# Fitting a helical minibinder to a charged face of archease

The site on the bacterial protein archease poses a problem of mixed chemistry. Acidic side chains lie close to basic ones, with asparagines and exposed aromatic rings among them. A binder has to cover the rings while offering the polar groups partners that compensate for the water they lose.

Target sequence: MIEILEHTGEAAFKVIAQTEEEIVKEACKGILAIYFGEEYLREFEEEKKKNEQKPVYQKKEEISADGVDFESALVNFLNEIIFRFDARKLVLKEVENIKITKSDETEIKATAIFEKFDPQKHKPKIYVKAATYGGLQLKKTPDGKLEIQIIVDI

Starting 70-residue minibinder: MSKDEVAFRFQRFIADRLSPEEKEEAFGILRRFRKALRKARRKGGSEEEKQQILIDYIIIMLEFKRRVNQ

Computed backbone of the complex, before any changes:
């Protein structure tokens, strides 16, 4: 669910998943949904089926982000995704091989697959300036899933 | 001011009106800032050392802002 926060220039969405790795994937989908709408997510899943057969010419990047905890590392990871659209016109297609390491800090590493921005395909709706650190708390739901609200600056 | 607040304020500045090359440089500054703090923490740096890193990078960020606003 995406909510526009009036008079603050922010949007929020909630992610619920079984594992922290799934939280990372779902948070990335939430960012895409703000940029391009829920219709794009449906096309994203359809193209994912086809992408098992597509040429290897899509751009892959290894993305690493860290923070004092999982929440901070997640925000920093999302901002690497946002940066690549903003600065390089690269739109995320897939996040793979998510590795989360917890020591004195949390590190999130993943392989991200991008394609070039195409206004006919992507059809931007809302520009995301940055993921914020406001209100971050990873919670457990009563049924044992993980939940986090992500607030972005628009 | 915390490291997250410093980073967030700089990220807000990066939005809008910067060239792709300026955005690359700005995010490079952010990555180096986070790396410097991580290194200090892992080596058992004092709070004074961590505070000095914050100050150093605030200066770098202000100098960047001045350069791109010319």
């Amino acid at each position: 669910m995406i909510e526009i926060l009036e008079h603050t220039g922010e949007a929020a969405f909630k992610v619920i998943a079984q594992t922290e790795e799934e939280i990372v994937k779902e948070a990335c989908k939430g960012i895409l949904a703000i940029y391009f709408g829920e219709e794009y997510l449906r096309e994203f899943e359809e193209e994912k089926k086809k992408n098992e057969q597509k040429p290897v010419y899509q751009k892959k990047e290894e993305i690493s982000a860290d923070g004092v905890d999982f929440e901070s590392a997640l925000v920093n990871f999302l901002n690497e995704i946002i940066f690549r659209f903003d600065a390089r016109k690269l739109v995320l297609k897939e996040v793979e091989n998510i590795k989360i390491t917890k020591s004195d800090e949390t590190e999130i590493k993943a392989t991200a697959i991008f394609e070039k921005f195409d206004p006919q395909k992507h059809k931007p709706k809302i520009y995301v300036k940055a993921a914020t650190y406001g209100g971050l708390q990873l919670k457990k739901t009563p049924d044992g899933k993980l939940e986090i609200q992500i607030i972005v600056d628009i | 001011m915390s490291k997250d607040e410093v980073a967030f304020r700089f990220q807000r500045f990066i939005a809008d009106r910067l060239s792709p090359e300026e955005k690359e440089e700005a995010f490079g500054i952010l990555r180096r800032f986070r790396k410097a703090l991580r290194k200090a923490r892992r080596k058992g740096g004092s709070e004074e050392e961590k505070q000095q890193i914050l100050i150093d990078y605030i200066i770098i960020m202000l100098e960047f802002k001045r350069r791109v606003n010319q």

In the starting design, binder helix 1 lay against target Asn79, Lys129 and Tyr133, while helix 2 followed the target helix bearing Glu80 and Phe83 and reached toward Asp66 and Glu105. All complexes described here were modeled, and the outcomes are predictions drawn from them, not measurements. Each design was compared with the parent sequence, meaning the best one found up to that point.

## 1. Ala15Gly/Arg34Leu/Arg38Met

Binder Ala15 rested against target Lys129, Arg34 hydrogen-bonded to target Asn76 and Tyr133, and Arg38 formed a salt bridge with target Asp66. The design replacing all three ranked worse and was dropped. It could not be placed reliably on the target. Losing polar partners and adding a helix-weakening glycine may both have hurt, but their effects cannot be separated.

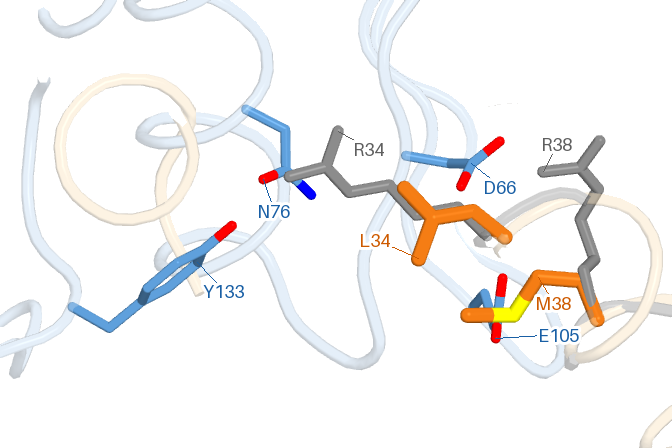
Arg34Leu and Arg38Met laid onto the parent's pose near target Asp66, Asn76, Glu105 and Tyr133, with old side chains gray, new ones orange and target residues blue. Only one of the repeated predictions is pictured each time, with dashes for its possible hydrogen bonds; the description keeps to bonds found in a majority of the models.

## 2. Gln11Tyr

Gln11, in binder helix 1, lay against target Asn79 and hydrogen-bonded to it. Tyrosine was predicted to be beneficial and entered the parent sequence. Its ring only grazed target Phe83, but neighboring contacts changed: binder Phe8 traded target Thr132 for Asn79 and Ala130, binder Glu5 replaced Asp4 against target Tyr133, and binder Lys3 lost its salt bridge to target Glu105. The gain may have come from this resettling of the helix.

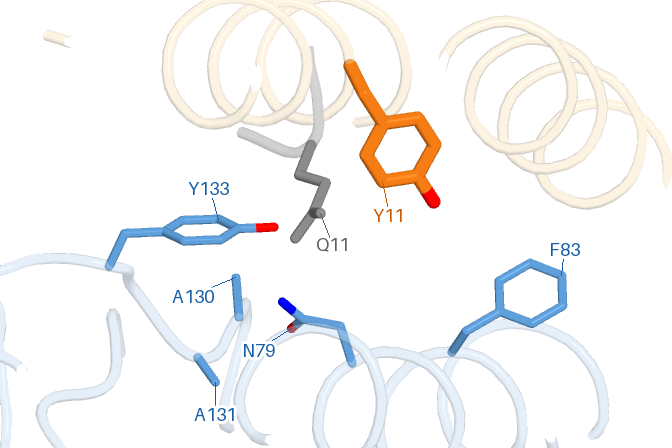
Gln11Tyr with target Asn79, Phe83, Ala130 and Tyr133.

## 3. Glu24Asp

Binder Glu24 leaned on target Phe83 and Arg88, pairing with the arginine's charge. Shortening it to aspartate ranked worse, so glutamate stayed. Asp24 kept the salt bridge and the Phe83 contact but no longer packed against Arg88, suggesting that reach mattered as well as charge.

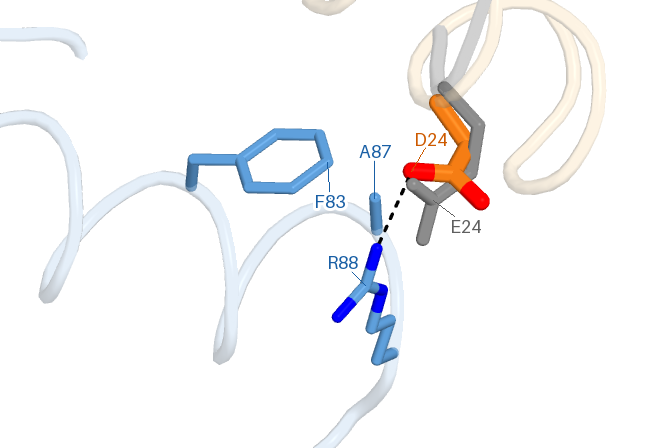
Glu24Asp beside target Phe83, Ala87 and Arg88.

## 4. Pro20Tyr

Pro20, at the start of binder helix 2, made only glancing contact with target Ala87. Tyrosine here was predicted to be deleterious and was not kept. The ring lay against target Ala87 and Lys89, while binder Arg34 lost its hydrogen bond to target Tyr133. Bulk at one end of the helix may have disturbed the fit farther along.

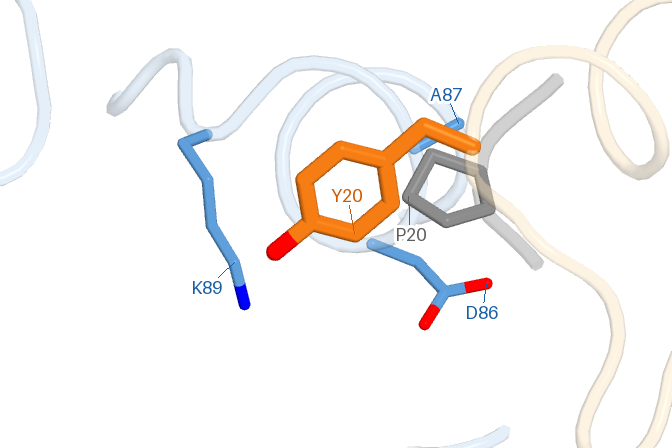
Pro20Tyr near target Asp86, Ala87 and Lys89.

## 5. Lys23Arg

Binder Lys23 sat against target Asp86 in a salt bridge. With arginine the design ranked far worse, and lysine was retained. No dependable pose emerged to explain why. Since the charge was unchanged, the broad guanidinium group perhaps fitted poorly where lysine's compact tip had been.

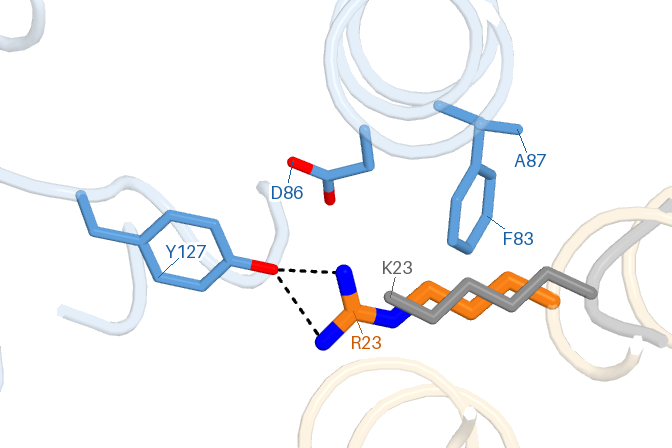
Lys23Arg with target Phe83, Asp86, Ala87 and Tyr127.

## 6. Phe8Val

The ring of binder Phe8 touched target Asn79, Ala130 and Tyr133. Valine ranked better and was carried forward alongside Tyr11. Val8 touched only Tyr133, yet binder Asp4 regained that same tyrosine, Glu5 reached target Thr132, and Arg42 formed a salt bridge with target Glu105. Binder Arg34 gave up its hydrogen bond to Tyr133. A smaller side chain plausibly let other parts of the binder settle closer.

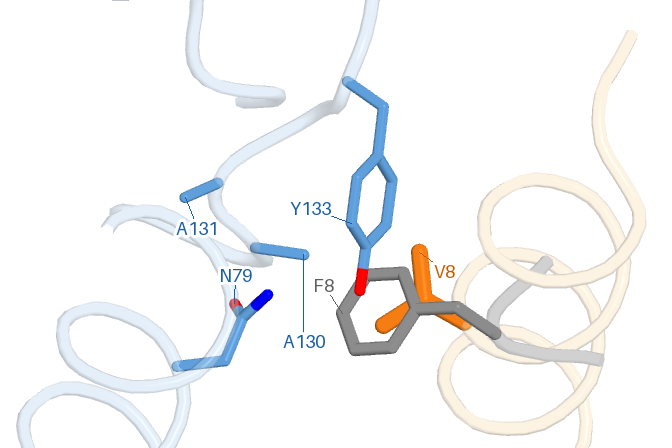
Phe8Val facing target Asn79, Ala130, Ala131 and Tyr133.

## 7. Arg42Lys

Binder Arg42 was now paired with target Glu105. Lysine was predicted to be neutral, leaving the parent sequence unchanged. It bridged to neighboring target Asp104 instead, and binder Glu5 lost contact with target Thr132. This acidic loop apparently accommodated either positive side chain.

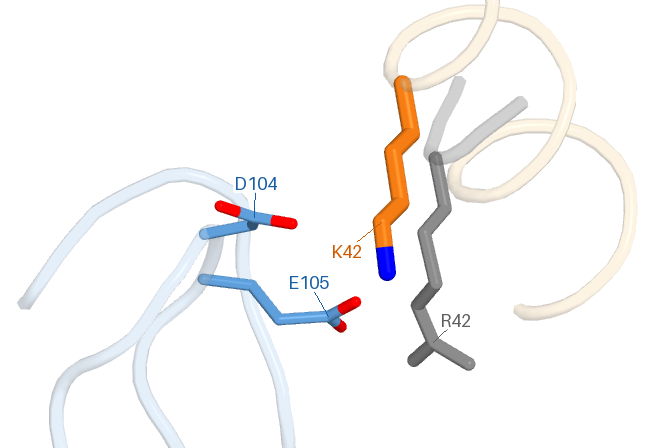
Arg42Lys next to target Asp104 and Glu105.

## 8. Asp4Glu/Val8Tyr/Leu37Tyr

Binder Asp4 and Val8 both rested on target Tyr133, whereas Leu37 had no consistent target contact. The combination ranked worse and was set aside. Glu4 merely brushed target Ser72, Asn76 and Tyr133, Tyr37 found no steady partner, and binder Glu5 left target Thr132. Tyr8 lay against target Asn79 and Ala130, hydrogen-bonding to the former. Renewed bulk at position 8 would fit the lesson of design 6, although it was not tested alone here.

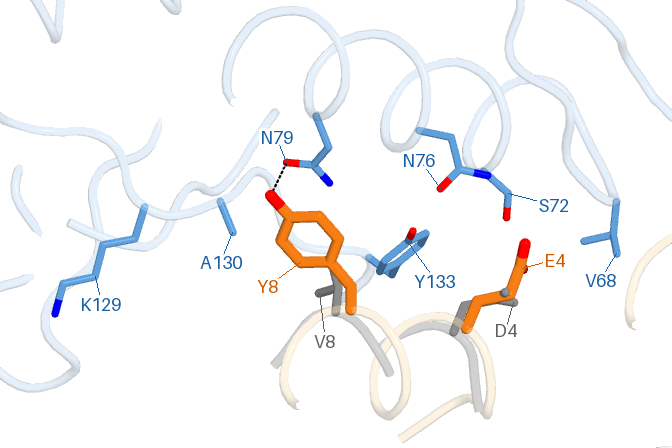
Val8Tyr and Asp4Glu among target Ser72, Asn76, Asn79, Ala130 and Tyr133.

## 9. Phe27Met

Phe27, in binder helix 2, lay across target Glu80 and Phe83. Methionine was predicted to be strongly deleterious and was rejected. It kept contact with Phe83 but not Glu80, and binder Glu5 again lost target Thr132. A flexible chain probably covered this patch less well than a flat, rigid ring.

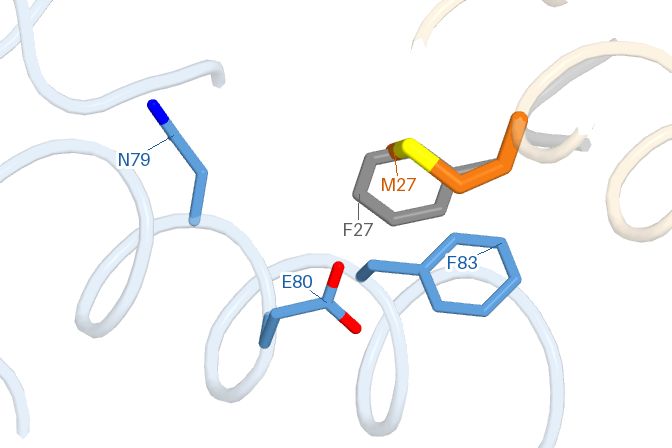
Phe27Met with target Asn79, Glu80 and Phe83.

## 10. Ala7Ser

Binder Ala7 made no persistent contact with the target. The serine design ranked far worse, so alanine remained. Its placement was uncertain, and contacts do not explain the result. Serine is more polar and less favorable in helices, so it may have unsettled the binder's own structure.

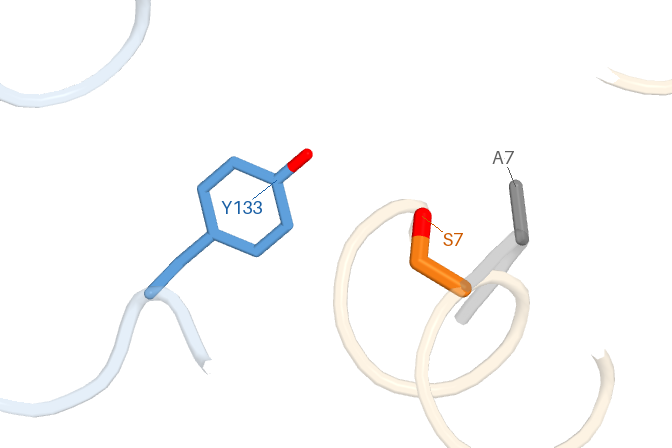
Ala7Ser laid onto the parent's pose, with target Tyr133.

## 11. Asp4Val

Asp4, near the beginning of binder helix 1, touched target Tyr133. Valine ranked far worse and was discarded. The model offered no trustworthy arrangement of the complex. An acidic residue suits the amino end of a helix, and a branched, uncharged replacement may have removed that support.

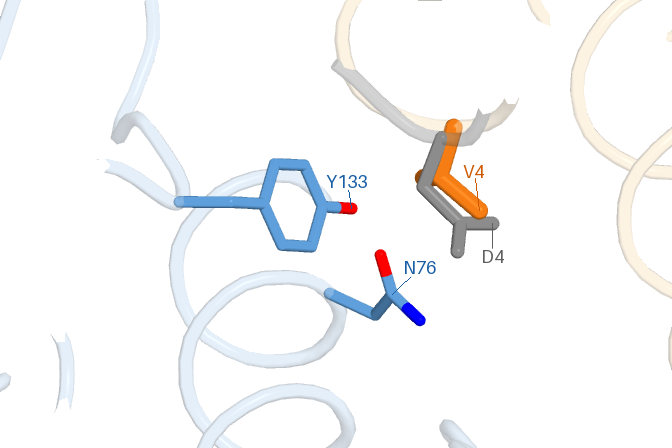
Asp4Val near target Asn76 and Tyr133.

## 12. Tyr11Gly/Arg31Asn/Arg34His

Binder Tyr11 skimmed target Phe83 and Asp86, and Arg34 hydrogen-bonded to target Asn76. Binder Arg31 paired with target Glu80, although close to the like charges of target Arg84 and Arg88. Together the substitutions were predicted to be strongly deleterious, and none was kept. Without a reliable pose the cause remained open: shorter side chains may have missed their polar partners, or glycine may have loosened helix 1.

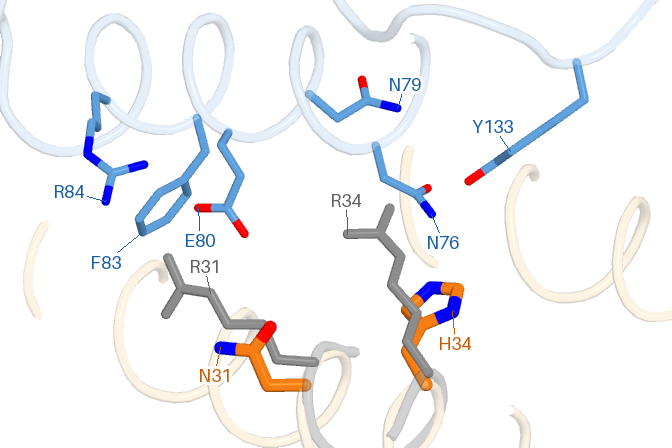
Arg34His and Arg31Asn laid onto the parent's pose near target Asn76, Glu80, Arg84 and Tyr133.

## 13. Asp4Glu/Phe27Met/Arg42Lys

In the parent sequence, Asp4 touched target Tyr133, Phe27 covered target Glu80 and Phe83, and Arg42 bridged to target Glu105. This design ranked far worse and went no further. Glu4 held on to Tyr133, but Met27 lost Glu80 and Lys42 scarcely reached target Asp104. Binder Tyr11 gained target Phe83, while Glu5 and Val8 lost target Thr132 and Tyr133, respectively. Met27 was the likeliest cause, having been strongly deleterious alone.

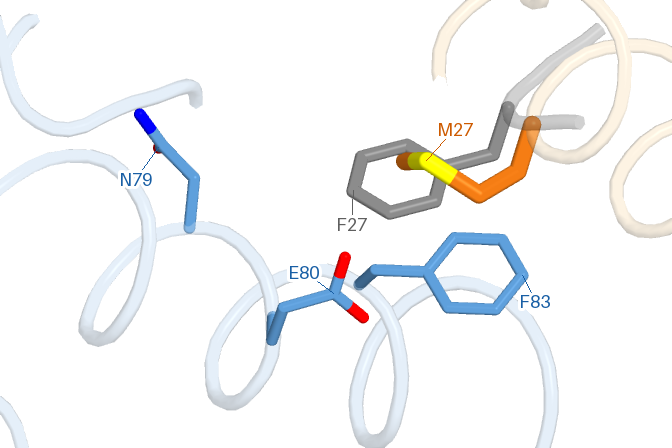
The Phe27Met substitution of this design, with target Asn79, Glu80 and Phe83.

## 14. Tyr11His/Phe27Tyr/Arg38Lys

Binder Tyr11 lightly touched target Phe83 and Asp86, Phe27 spanned target Glu80 and Phe83, and Arg38 contacted target Glu105 while bridging to Asp66. The prediction was strongly deleterious, and the parent sequence stood.

The binder shifted on the target. His11 met target Asn79, Lys38 kept the Asp66 bridge, and Tyr27 retained the ring contacts while hydrogen-bonding to Glu80. Binder Ile14 gained target Phe83, but Glu5 and Arg12 lost their packing with target Thr132 and Lys129, and binder Arg31 lost its Glu80 salt bridge. The new hydroxyl may have competed with Arg31 for that carboxylate, though no substitution was isolated.

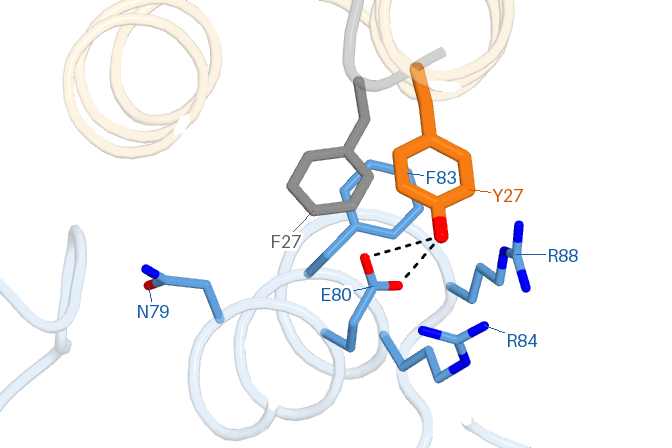
Phe27Tyr among target Glu80, Phe83, Arg84 and Arg88.

## 15. Asp4Arg

This substitution reversed the charge of binder Asp4, which lay against target Tyr133. It ranked far worse and was not adopted. As with valine, no convincing pose was found. The two results suggest that negative charge mattered here, whether for the helix or for the interface.

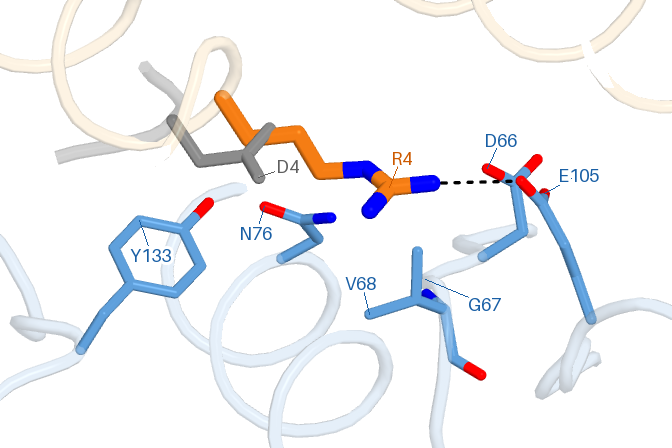
Asp4Arg with target Asp66, Asn76, Glu105 and Tyr133.

## 16. Phe27Leu

Leucine replaced the binder ring that covered target Glu80 and Phe83. The change was predicted to be strongly deleterious, so Phe27 stayed. Leu27 touched only Phe83. Binder Tyr11 and Arg41 gained packing with target Phe83 and Glu105, respectively, but binder Glu24 and Arg38 lost those same contacts, and Glu5 left target Thr132. As with methionine, hydrophobicity without the ring's shape seemed insufficient.

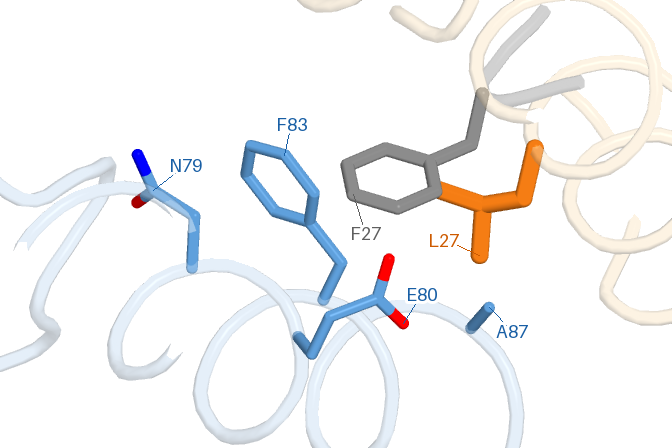
Phe27Leu beside target Asn79, Glu80, Phe83 and Ala87.

## 17. Asp4Glu/Pro20Ser/Arg38Gln

Binder Asp4 rested on target Tyr133, Pro20 grazed target Ala87, and Arg38 lay against target Asp66 and Glu105, forming a salt bridge with the aspartate. The design ranked better and became the parent sequence. Glu4 preserved both the charge and the Tyr133 contact, and Ser20 hydrogen-bonded to the backbone of Ala87. Gln38 kept arginine's packing but exchanged the salt bridge for a hydrogen bond to the backbone of Asp66. Bonds to the target's main chain may have steadied helix 2, although no single substitution can take the credit.

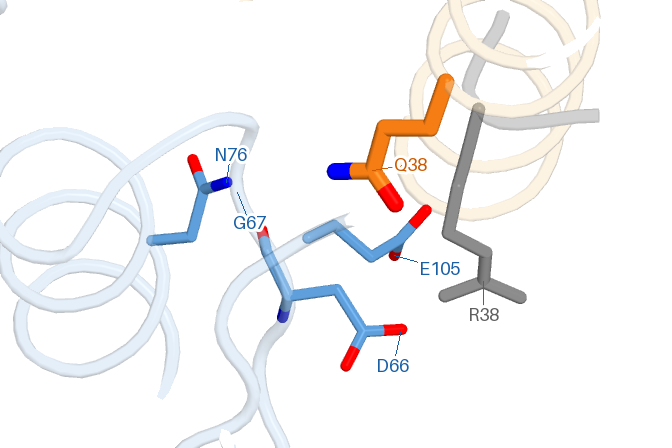
Arg38Gln with target Asp66, Gly67, Asn76 and Glu105.

## What archease asks of a binder

Design 17 was the best overall. Carrying Asp4Glu/Phe8Val/Gln11Tyr/Pro20Ser/Arg38Gln, it ranked far better than the start, and its interface was predicted with confidence.

Final sequence: MSKEEVAVRFYRFIADRLSSEEKEEAFGILRRFRKALQKARRKGGSEEEKQQILIDYIIIMLEFKRRVNQ

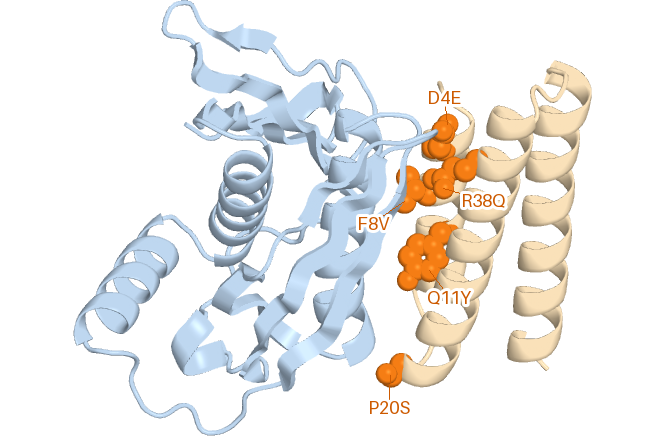
The whole final complex, with the target pale blue, the binder pale orange and side chains that differ from the start as orange spheres.

On binder helix 2, the predictions favored phenylalanine at 27 over target Glu80 and Phe83, lysine at 23 for target Asp86, and glutamate at 24 for target Arg88. The best design also kept Arg31 for target Glu80 and Arg34 for target Asn76, though neither was tested alone. Farther out, it used serine at 20 and glutamine at 38 to reach the target backbone, while either arginine or lysine at 42 suited the acidic loop.

On binder helix 1, the predictions favored an acidic residue at 4 and a compact valine at 8 against target Tyr133, with alanine at 7 and tyrosine at 11. Binder Arg9 and Arg12 supplied salt bridges to target Asp153 and Asp86.

The predictions argued against aliphatic replacements at binder position 27, large rings at 8 or 20, and loss of the negative charge at 4. Even the conservative-looking Lys23Arg, Glu24Asp and Ala7Ser were disfavored, so similar charge or size was no assurance of a similar predicted fit.